Interviewer: The target is a DUF6974 domain-containing protein from Alphaproteobacteria: MASNTGFTNVSVQKFASEGDLALFERNWSEHRELVLRKLGEKGLVGFTAHQVWNQDENLTRMYIFEYESPEAVKACIPVWKELETAIFGGIAMKLTAYRGVTVESWKRD

The starting antibody Fv, numbered sequentially along each chain, is: VH: QVQLVQSGAEVKKPGSSVKVSCKASGGTFNNFAIHWVRQAPGQGLEWIGRIDPDDDEINYNQKFKGRATITADKSTSTAYMELSSLRSEDTAVYYCARAKSLQWDILEYWGQGTLVTVSS VL: QIQLTQSPSSLSASVGDRVTITCSASSSIFELYWYQQKPGKAPKAWIYYNEYLVSGVPSRFSGSGSGTDYTLTISSLQPEDFATYYCQQEFDGLVTFGGGTKVEIK

Predicted complex (target, then binder):
């Protein structure tokens, strides 16, 4: 079945250390079920987490959030605001977000 | 608690240079870009540029390319903005600022401002 | 580079009035921010992502808009709301501020 994804946020996270990465992954693991359910209620339609293999030190992760529309992204902002300290707080990392409207998609059945 | 503390006021002559510092405390310096914004007396806010301390990536307002130099020193958690070839219209309060959230780049933390006066 | 045009540049209003200020972008943008600034002080972050209030901002403030046209509204003006308001956007690492709207007591 083809995914109907209208808007994508790609978060590239570079961690300062293996300890910061481990702390983030622990925080995410503890909250992800609640976070993804709340986001899904407001229009998130997909999520994938990626280990990035072409960056030094294996300290880069890529998280892809697919939303049904740009309006869904806005509706999800309060969820992210509520949980950002629990997920990101106290962790040394750089987060770079790429946000875009889907202009073409294809998926093998 | 995050604080941005800037260097003190300066009086400069036309044609000279000024370097303003912005020392960050109470947070993770490398996580956030530091922005420089100025405000001339009675005027609006004007963005000069930003630096990402993690990789020293810099973006400048086109108006200031060639005159502004933004740098950061991770070891002291301090950002710098140097403006050369000063003119009287460069008289302004210069602010540093950064975001609170990793996800949204709204500038929630501001330095106290540094008045730079350019006069002959 | 995207330009932001605020209007009006200034306005006079009484306590209790409904006030609306606008910010127009030279091309379509996705994220718009608002700042409040009082004389002699650094700006304060006020509204993010078009419509969400920064923590501590009173609920009488609201933001709206999409594409090129954005507004900040104060439903019932209070004495502490007399200030200058700036819109701001970021695109491709470049930041632009609007020219500001000064809200003055009548």
């Amino acid at each position: 079945m083809a995914s109907n994804t209208g808007f994508t946020n790609v978060s590239v996270q570079k961690f300062a250390s293996e300890g910061d990465l481990a702390l983030f992954e622990r925080n995410w693991s503890e909250h992800r079920e609640l976070v993804l359910r709340k986001l899904g209620e407001k229009g998130l339609v997909g999520f994938t987490a990626h280990q990035v293999w072409n960056q030094d030190e294996n300290l880069t992760r890529m998280y892809i959030f697919e939303y049904e529309s740009p309006e869904a992204v806005k509706a999800c902002i309060p969820v992210w605001k509520e949980l950002e300290t629990a997920i990101f707080g106290g962790i040394a990392m750089k987060l770079t977000a790429y946000r875009g409207v889907t202009v073409e998609s294809w998926k093998r059945d | 608690q995050v604080q941005l503390v800037q260097s003190g006021a300066e009086v400069k002559k036309p044609g000279s240079s000024v370097k303003v510092s912005c020392k960050a405390s109470g947070g993770t310096f490398n996580n956030f870009a530091i922005h420089w914004v100025r405000q001339a007396p009675g005027q609006g806010l004007e963005w000069i540029g930003r630096i990402d301390p993690d990789d020293d990536e810099i973006n400048y307002n086109q108006k200031f390319k060639g005159r502004a130099t933004i740098t950061a020193d991770k070891s002291t958690s301090t950002a710098y903005m140097e403006l050369s070839s000063l003119r009287s219209e460069d008289t302004a309060v210069y602010y540093c600022a950064r975001a609170k959230s990793l996800q949204w780049d709204i500038l929630e933390y501001w330095g106290q401002g540094t008045l730079v006066t350019v006069s002959s | 580079q995207i330009q932001l045009t605020q209007s009006p540049s200034s306005l006079s209003a009484s306590v209790g009035d409904r006030v609306t200020i606008t910010c127009s972008a030279s091309s379509s943008i996705f994220e718009l921010y608002w700042y409040q600034q009082k004389p002699g002080k650094a700006p304060k972050a006020w509204i993010y992502y078009n419509e969400y209030l920064v923590s501590g901002v009173p609920s009488r403030f609201s933001g709206s808009g999409s594409g090129t046209d954005y507004t900040l509204t104060i439903s019932s003006l209070q004495p502490e709301d007399f200030a200058t308001y700036y819109c701001q956007q970021e695109f491709d690492g470049l930041v632009t501020f609007g020219g500001g709207t000064k809200v003055e007591i009548k």

Designer: All the structures and binding effects here are computed, not measured.

Interviewer: The first variant has heavy-chain Asn31Trp and Asp52Glu. Asn31 hydrogen-bonds to the backbone of target Ile91 and Met93 and rests against Ala92 and Met93, while Asp52 forms a salt bridge with target Lys94. How would it fare against the start?

Designer: Likely far worse, so we keep the start. The variant can't be placed reliably on the target, leaving its contacts unknown. Tryptophan may forfeit the backbone hydrogen bonds, or glutamate may overshoot the lysine, but the effects can't be separated.

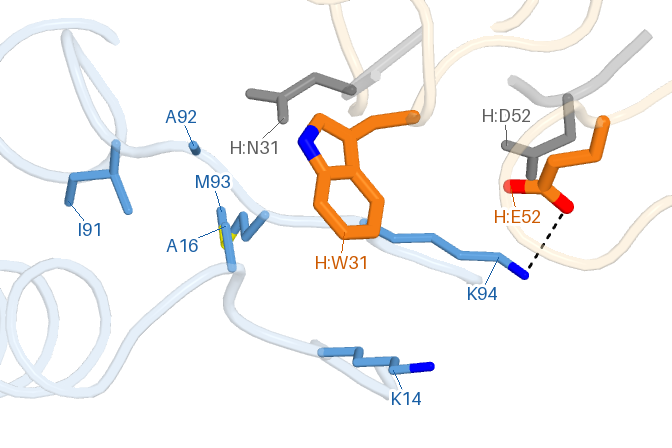
Heavy-chain Asn31Trp and Asp52Glu near target Ile91, Met93 and Lys94, with old side chains gray, new ones orange and target residues blue. Only one of the repeated predictions is pictured each time, with dashes for its possible hydrogen bonds; the discussion ignores those that don't recur across predictions.

Interviewer: Heavy-chain Ser101 hydrogen-bonds to target Glu84, and light-chain Phe30 lies against target Phe7 and Pro70. Gain, loss or no change from Ser101Pro with Phe30Leu?

Designer: A large predicted loss, again without a trustworthy structure. Proline removes the hydroxyl and constrains CDR-H3, while leucine offers less surface than a ring. Either could be responsible.

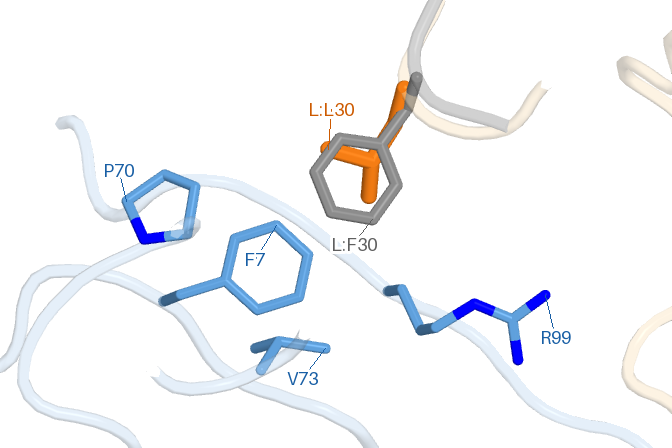
Light-chain Phe30Leu beside target Phe7, Pro70, Val73 and Arg99.

Interviewer: Heavy-chain Asp54, in CDR-H2, only grazes target Lys94. Does Asp54Phe reduce affinity?

Designer: No, it is predicted to raise it greatly, and this becomes the working design. The ring meets target Lys14, Phe15, Ala16, Met93 and Lys94. Lysine's long hydrocarbon stem makes that patch greasier than its charges suggest, and covering it probably explains the gain. Other contacts shift too, including the loss of a salt bridge from heavy-chain Glu108 to target Lys81.

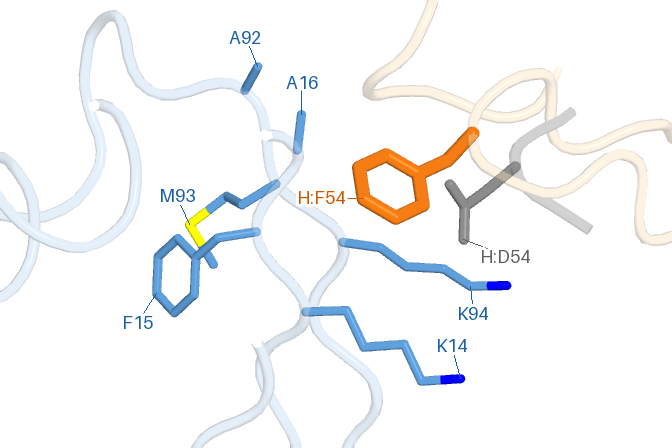
Heavy-chain Asp54Phe with target Lys14, Phe15, Ala16, Met93 and Lys94.

Interviewer: Heavy-chain Asp52 lies against target Lys94 and pairs with its charge. Were the binder to carry Asp52Arg, how would it compare with the working design?

Designer: Likely worse, so aspartate stays. Arginine still touches the lysine, but the salt bridge is gone. Putting two positive charges together is the probable cost.

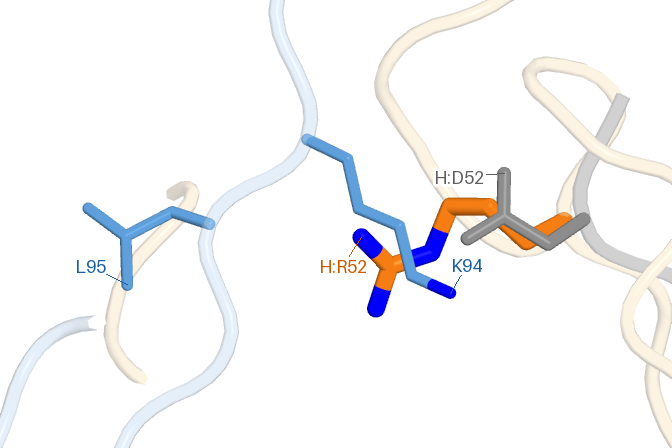
Heavy-chain Asp52Arg next to target Lys94 and Leu95.

Interviewer: Next come heavy-chain Gln103Leu and light-chain Tyr49Asp. Gln103 touches target Phe88 and hydrogen-bonds to the backbone of Trp80; Tyr49 leans on target Lys74 and Ile77. Gain, loss or no change?

Designer: A predicted gain, and both are carried forward. Leucine gives up the hydrogen bond but stays against Phe88, an aromatic neighbor that should suit it. Aspartate keeps the Ile77 contact and forms a salt bridge with Lys74, which light-chain Phe30 now also reaches. This variant alone can't tell us which change helps.

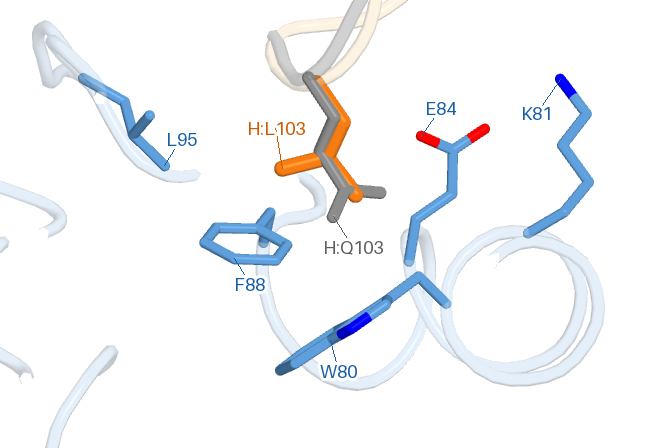
Heavy-chain Gln103Leu among target Trp80, Glu84 and Phe88.

Interviewer: Heavy-chain Asp52 pairs with target Lys94, and heavy-chain Phe54 covers the patch around target Phe15 and Met93. Does combining Asp52Tyr and Phe54Leu reduce affinity?

Designer: Yes, predicted affinity falls, and neither is kept. Tyrosine touches Lys94 without a salt bridge, and leucine holds most of the patch but misses Phe15. Both losses may count, and a new salt bridge from heavy-chain Asp55 to target Lys14 apparently doesn't compensate.

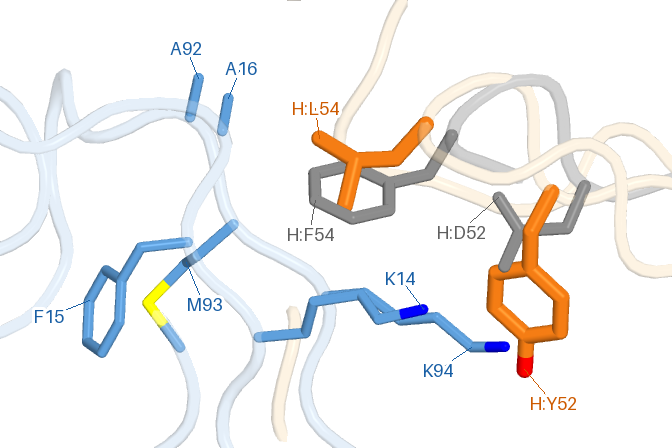
Heavy-chain Asp52Tyr and Phe54Leu near target Lys14, Phe15, Met93 and Lys94.

Interviewer: Heavy-chain Trp104 rests on target Ile77, Trp80 and Lys81. Light-chain Tyr52 touches target Ile77 and Pro78 and hydrogen-bonds to the backbone of Lys74. How would Trp104Glu with Tyr52Glu fare?

Designer: Likely worse than the working design. Both glutamates merely brush the target, and light-chain Asp49 loses its salt bridge to Lys74. This helical surface seems to prefer broad rings to acids despite its lysines, though I can't divide the loss between the two changes.

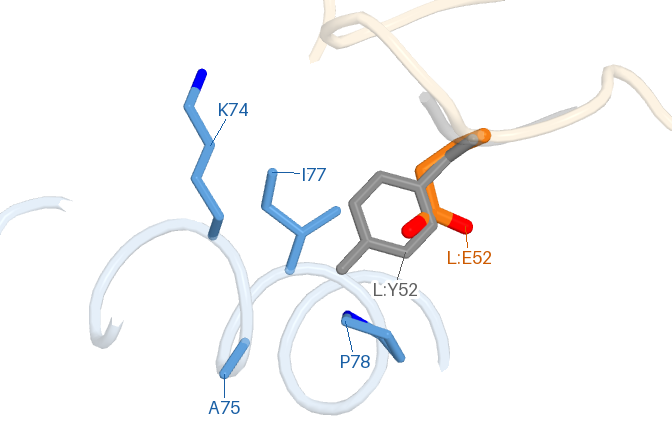
Light-chain Tyr52Glu alongside target Lys74, Ile77 and Pro78.

Interviewer: In CDR-H1, heavy-chain Thr28 and Asn30 have no consistent contact with the target in the working design. Gain, loss or no change from Thr28Ile and Asn30Ile?

Designer: A predicted gain, and both join the working design. Ile28 lies along the target loop of Gly90, Ile91 and Ala92, and the other isoleucine also reaches Ala92. Together they probably extend the nonpolar contact surface, although neither is tested alone.

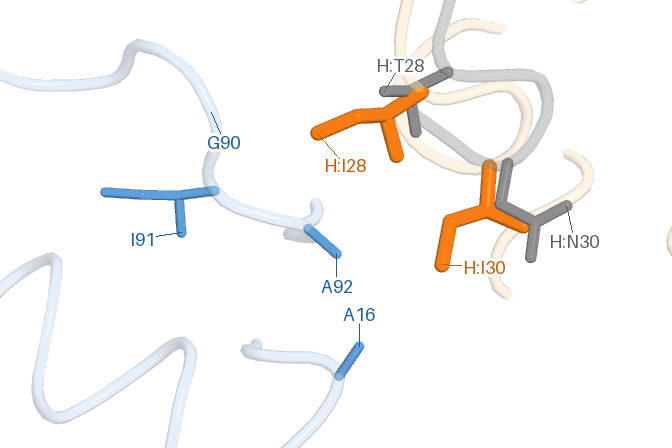
Heavy-chain Thr28Ile and Asn30Ile by target Gly90, Ile91 and Ala92.

Interviewer: Light-chain Asp49 touches target Lys74 and Ile77, with a salt bridge to the lysine. Does reverting it, Asp49Tyr, reduce affinity?

Designer: No, predicted affinity is about the same, and Asp49 stays. Tyrosine touches both residues without the salt bridge, while light-chain Phe30 lets go of Lys74. That bridge looks dispensable, which suggests that heavy-chain Gln103Leu supplies most of the earlier paired gain.

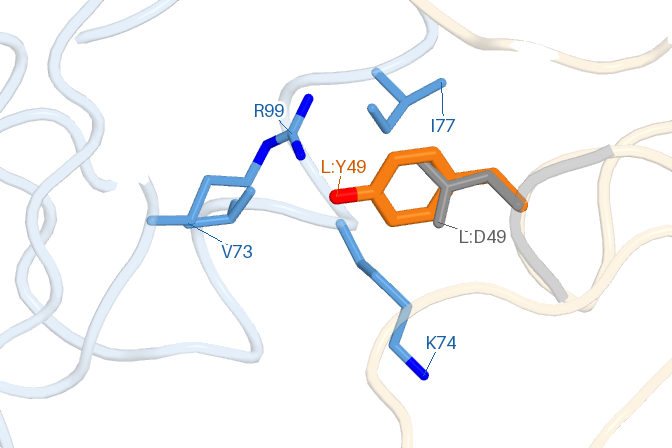
Light-chain Asp49Tyr with target Val73, Lys74, Ile77 and Arg99.

Interviewer: Light-chain Phe30 sits against target Phe7, Val73, Lys74 and Arg99, and its backbone hydrogen-bonds to Lys74. How would the binder fare with Phe30Trp?

Designer: Likely on par, so phenylalanine remains. Tryptophan keeps those contacts and adds target Pro70, but light-chain Glu31 loses its salt bridge with target Arg99. The two effects may cancel.

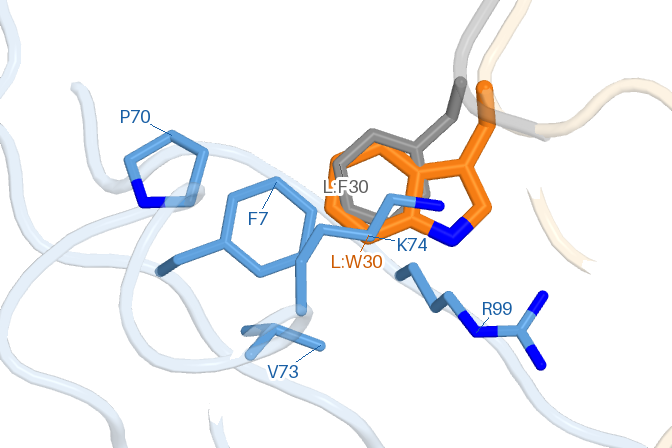
Light-chain Phe30Trp amid target Phe7, Pro70, Val73, Lys74 and Arg99.

Interviewer: Now take light-chain Asp49Tyr with Glu51Tyr. Asp49 holds target Lys74 and Ile77, whereas Glu51 has no regular partner. Gain, loss or no change?

Designer: Essentially no predicted change, and neither is adopted. Both tyrosines lean on Lys74, as does light-chain Tyr52, and the Ile77 contact survives. Rings along the lysine's stem seem to serve about as well as an acid at its tip.

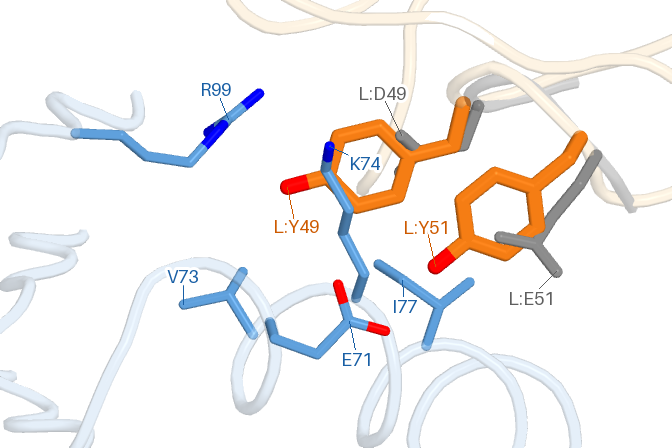
Light-chain Asp49Tyr and Glu51Tyr near target Glu71, Lys74 and Ile77.

Interviewer: Heavy-chain Leu102, in CDR-H3, nestles against target Phe88 and Met93. Does Leu102Ile reduce affinity?

Designer: No, it leaves modelled affinity about as it is, so leucine stays. Isoleucine keeps both contacts and adds a hydrogen bond from its backbone to target Glu84, with no evident benefit. The site appears to accept either hydrophobic shape.

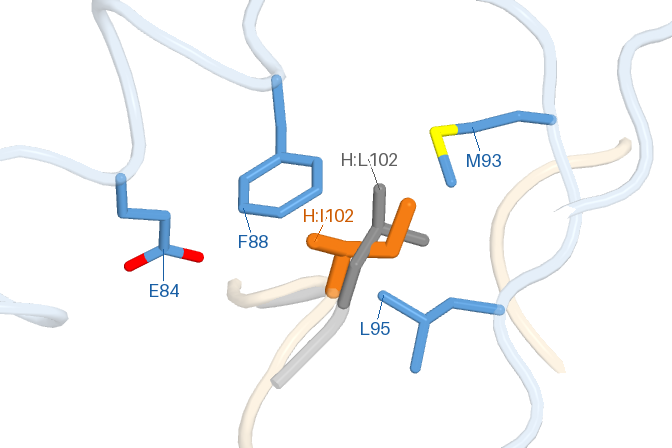
Heavy-chain Leu102Ile beside target Glu84, Phe88 and Met93.

Interviewer: Heavy-chain Glu108 only skims target Lys81, and light-chain Asp49 still engages target Lys74 and Ile77. How would Glu108Asp with Asp49Glu compare?

Designer: Likely on par with the working design, which we keep. The shorter Asp108 has no lasting contact, while Glu49 touches Ile77 and forms salt bridges with both target Lys74 and Arg99. Surface charge pairs compete with water, which may be why the extra one brings no clear advantage.

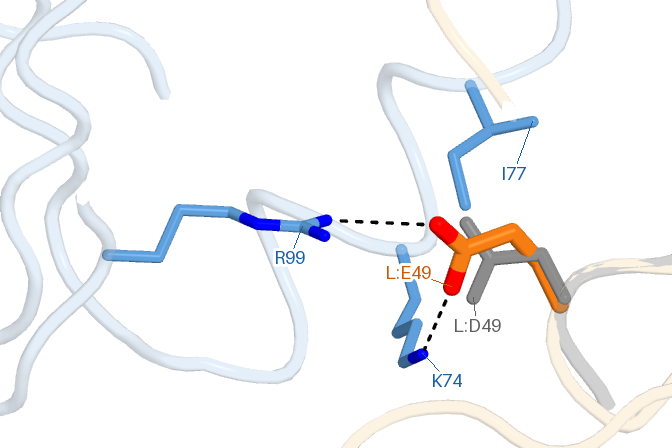
Light-chain Asp49Glu with target Lys74, Ile77 and Arg99.

Interviewer: Heavy-chain Phe54 spans target Lys14, Phe15, Ala16, Met93 and Lys94. Gain, loss or no change from Phe54Asp?

Designer: A large predicted loss. Aspartate hardly reaches Lys94 and leaves the rest of the patch, and heavy-chain Ile30 slips off target Ala92, among other lost contacts. Even with the later changes in place, this site seems to need nonpolar bulk much more than an opposite charge.

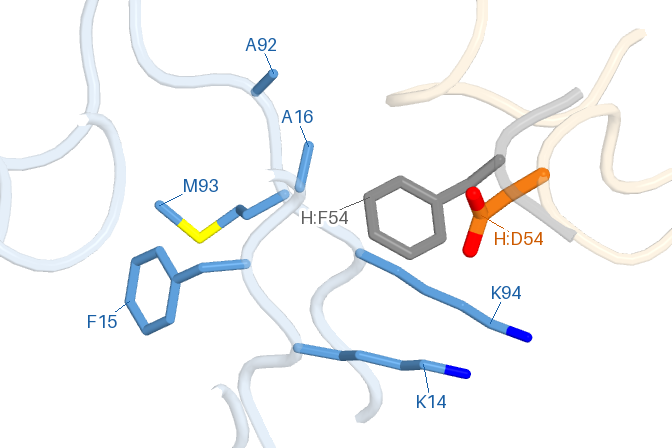
Heavy-chain Phe54Asp near target Lys14, Phe15, Ala16, Met93 and Lys94.

Interviewer: Consider heavy-chain Phe54Val at that same patch, with light-chain Phe30His, where the old ring meets target Phe7, Val73, Lys74 and Arg99. Does the pair reduce affinity?

Designer: Yes, sharply in the prediction, so both phenylalanines stay. Valine retains only target Lys94, and histidine makes no stable contact. Valine is probably too short and histidine perhaps too polar, but their shares of the loss are unknown.

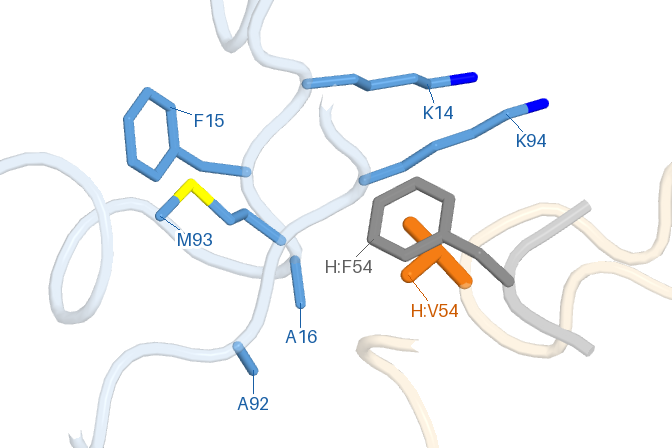
Heavy-chain Phe54Val by target Phe15, Ala16, Met93 and Lys94.

Interviewer: Heavy-chain Ile30 touches target Ala92, and heavy-chain Leu103 rests against target Trp80 and Phe88. Were the binder to carry Ile30Tyr and Leu103Tyr, how would it fare?

Designer: Likely far worse. Tyr30 finds no steady partner, and Tyr103 leaves the aromatic pair, just grazing target Asn9 and Arg99. One or both sites may be unable to fit a longer, rigid side chain with a polar tip.

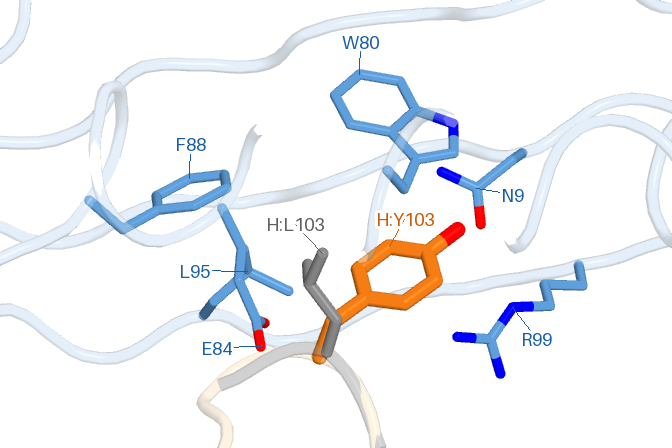
Heavy-chain Leu103Tyr among target Asn9, Trp80, Phe88 and Arg99.

Interviewer: Which design ranks best overall?

Designer: The one with heavy-chain Thr28Ile, Asn30Ile, Asp54Phe and Gln103Leu, plus light-chain Tyr49Asp. It is predicted to bind far better than the start, and its interface is modelled with confidence.

Its sequence is: VH: QVQLVQSGAEVKKPGSSVKVSCKASGGIFINFAIHWVRQAPGQGLEWIGRIDPFDDEINYNQKFKGRATITADKSTSTAYMELSSLRSEDTAVYYCARAKSLLWDILEYWGQGTLVTVSS VL: QIQLTQSPSSLSASVGDRVTITCSASSSIFELYWYQQKPGKAPKAWIYDNEYLVSGVPSRFSGSGSGTDYTLTISSLQPEDFATYYCQQEFDGLVTFGGGTKVEIK

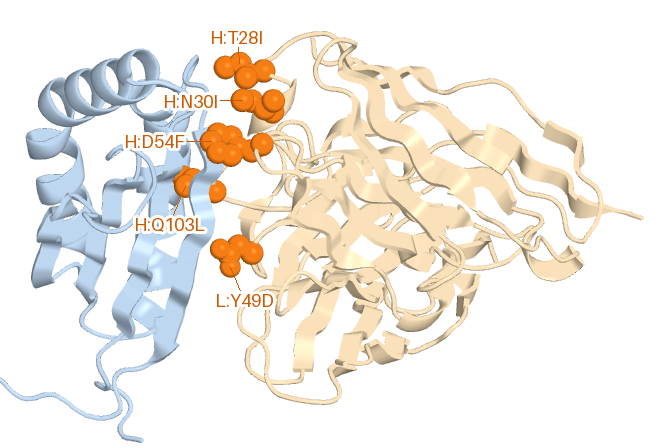
The whole final complex, with the target pale blue, the binder pale orange and side chains that differ from the start as orange spheres.

Interviewer: So what does this target want from a binder?

Designer: The predictions favor well-fitted nonpolar side chains, most clearly heavy-chain Phe54 over the target's Lys14 to Ala16, Met93 and Lys94. They also favor isoleucines at heavy-chain 28 and 30 by the target's Ala92 loop, leucine or isoleucine at heavy-chain 102, and leucine at 103 against target Trp80 and Phe88. Heavy-chain 52 does best as aspartate, facing target Lys94.

Paired changes suggest, less firmly, keeping heavy-chain Trp104 and light-chain Tyr52 on the helix around target Ile77, and preserving the hydrogen bonds of heavy-chain Asn31 and Ser101. Light-chain 30 accepts phenylalanine or tryptophan, while light-chain 49 tolerates an acid or tyrosine.

The predictions argue against aspartate at heavy-chain 54 and arginine at heavy-chain 52. From paired changes, they also caution against swapping the interface rings for smaller or polar residues, and against tyrosines at heavy-chain 30 and 103. A nearby target lysine is not, by itself, a reason to choose an acid.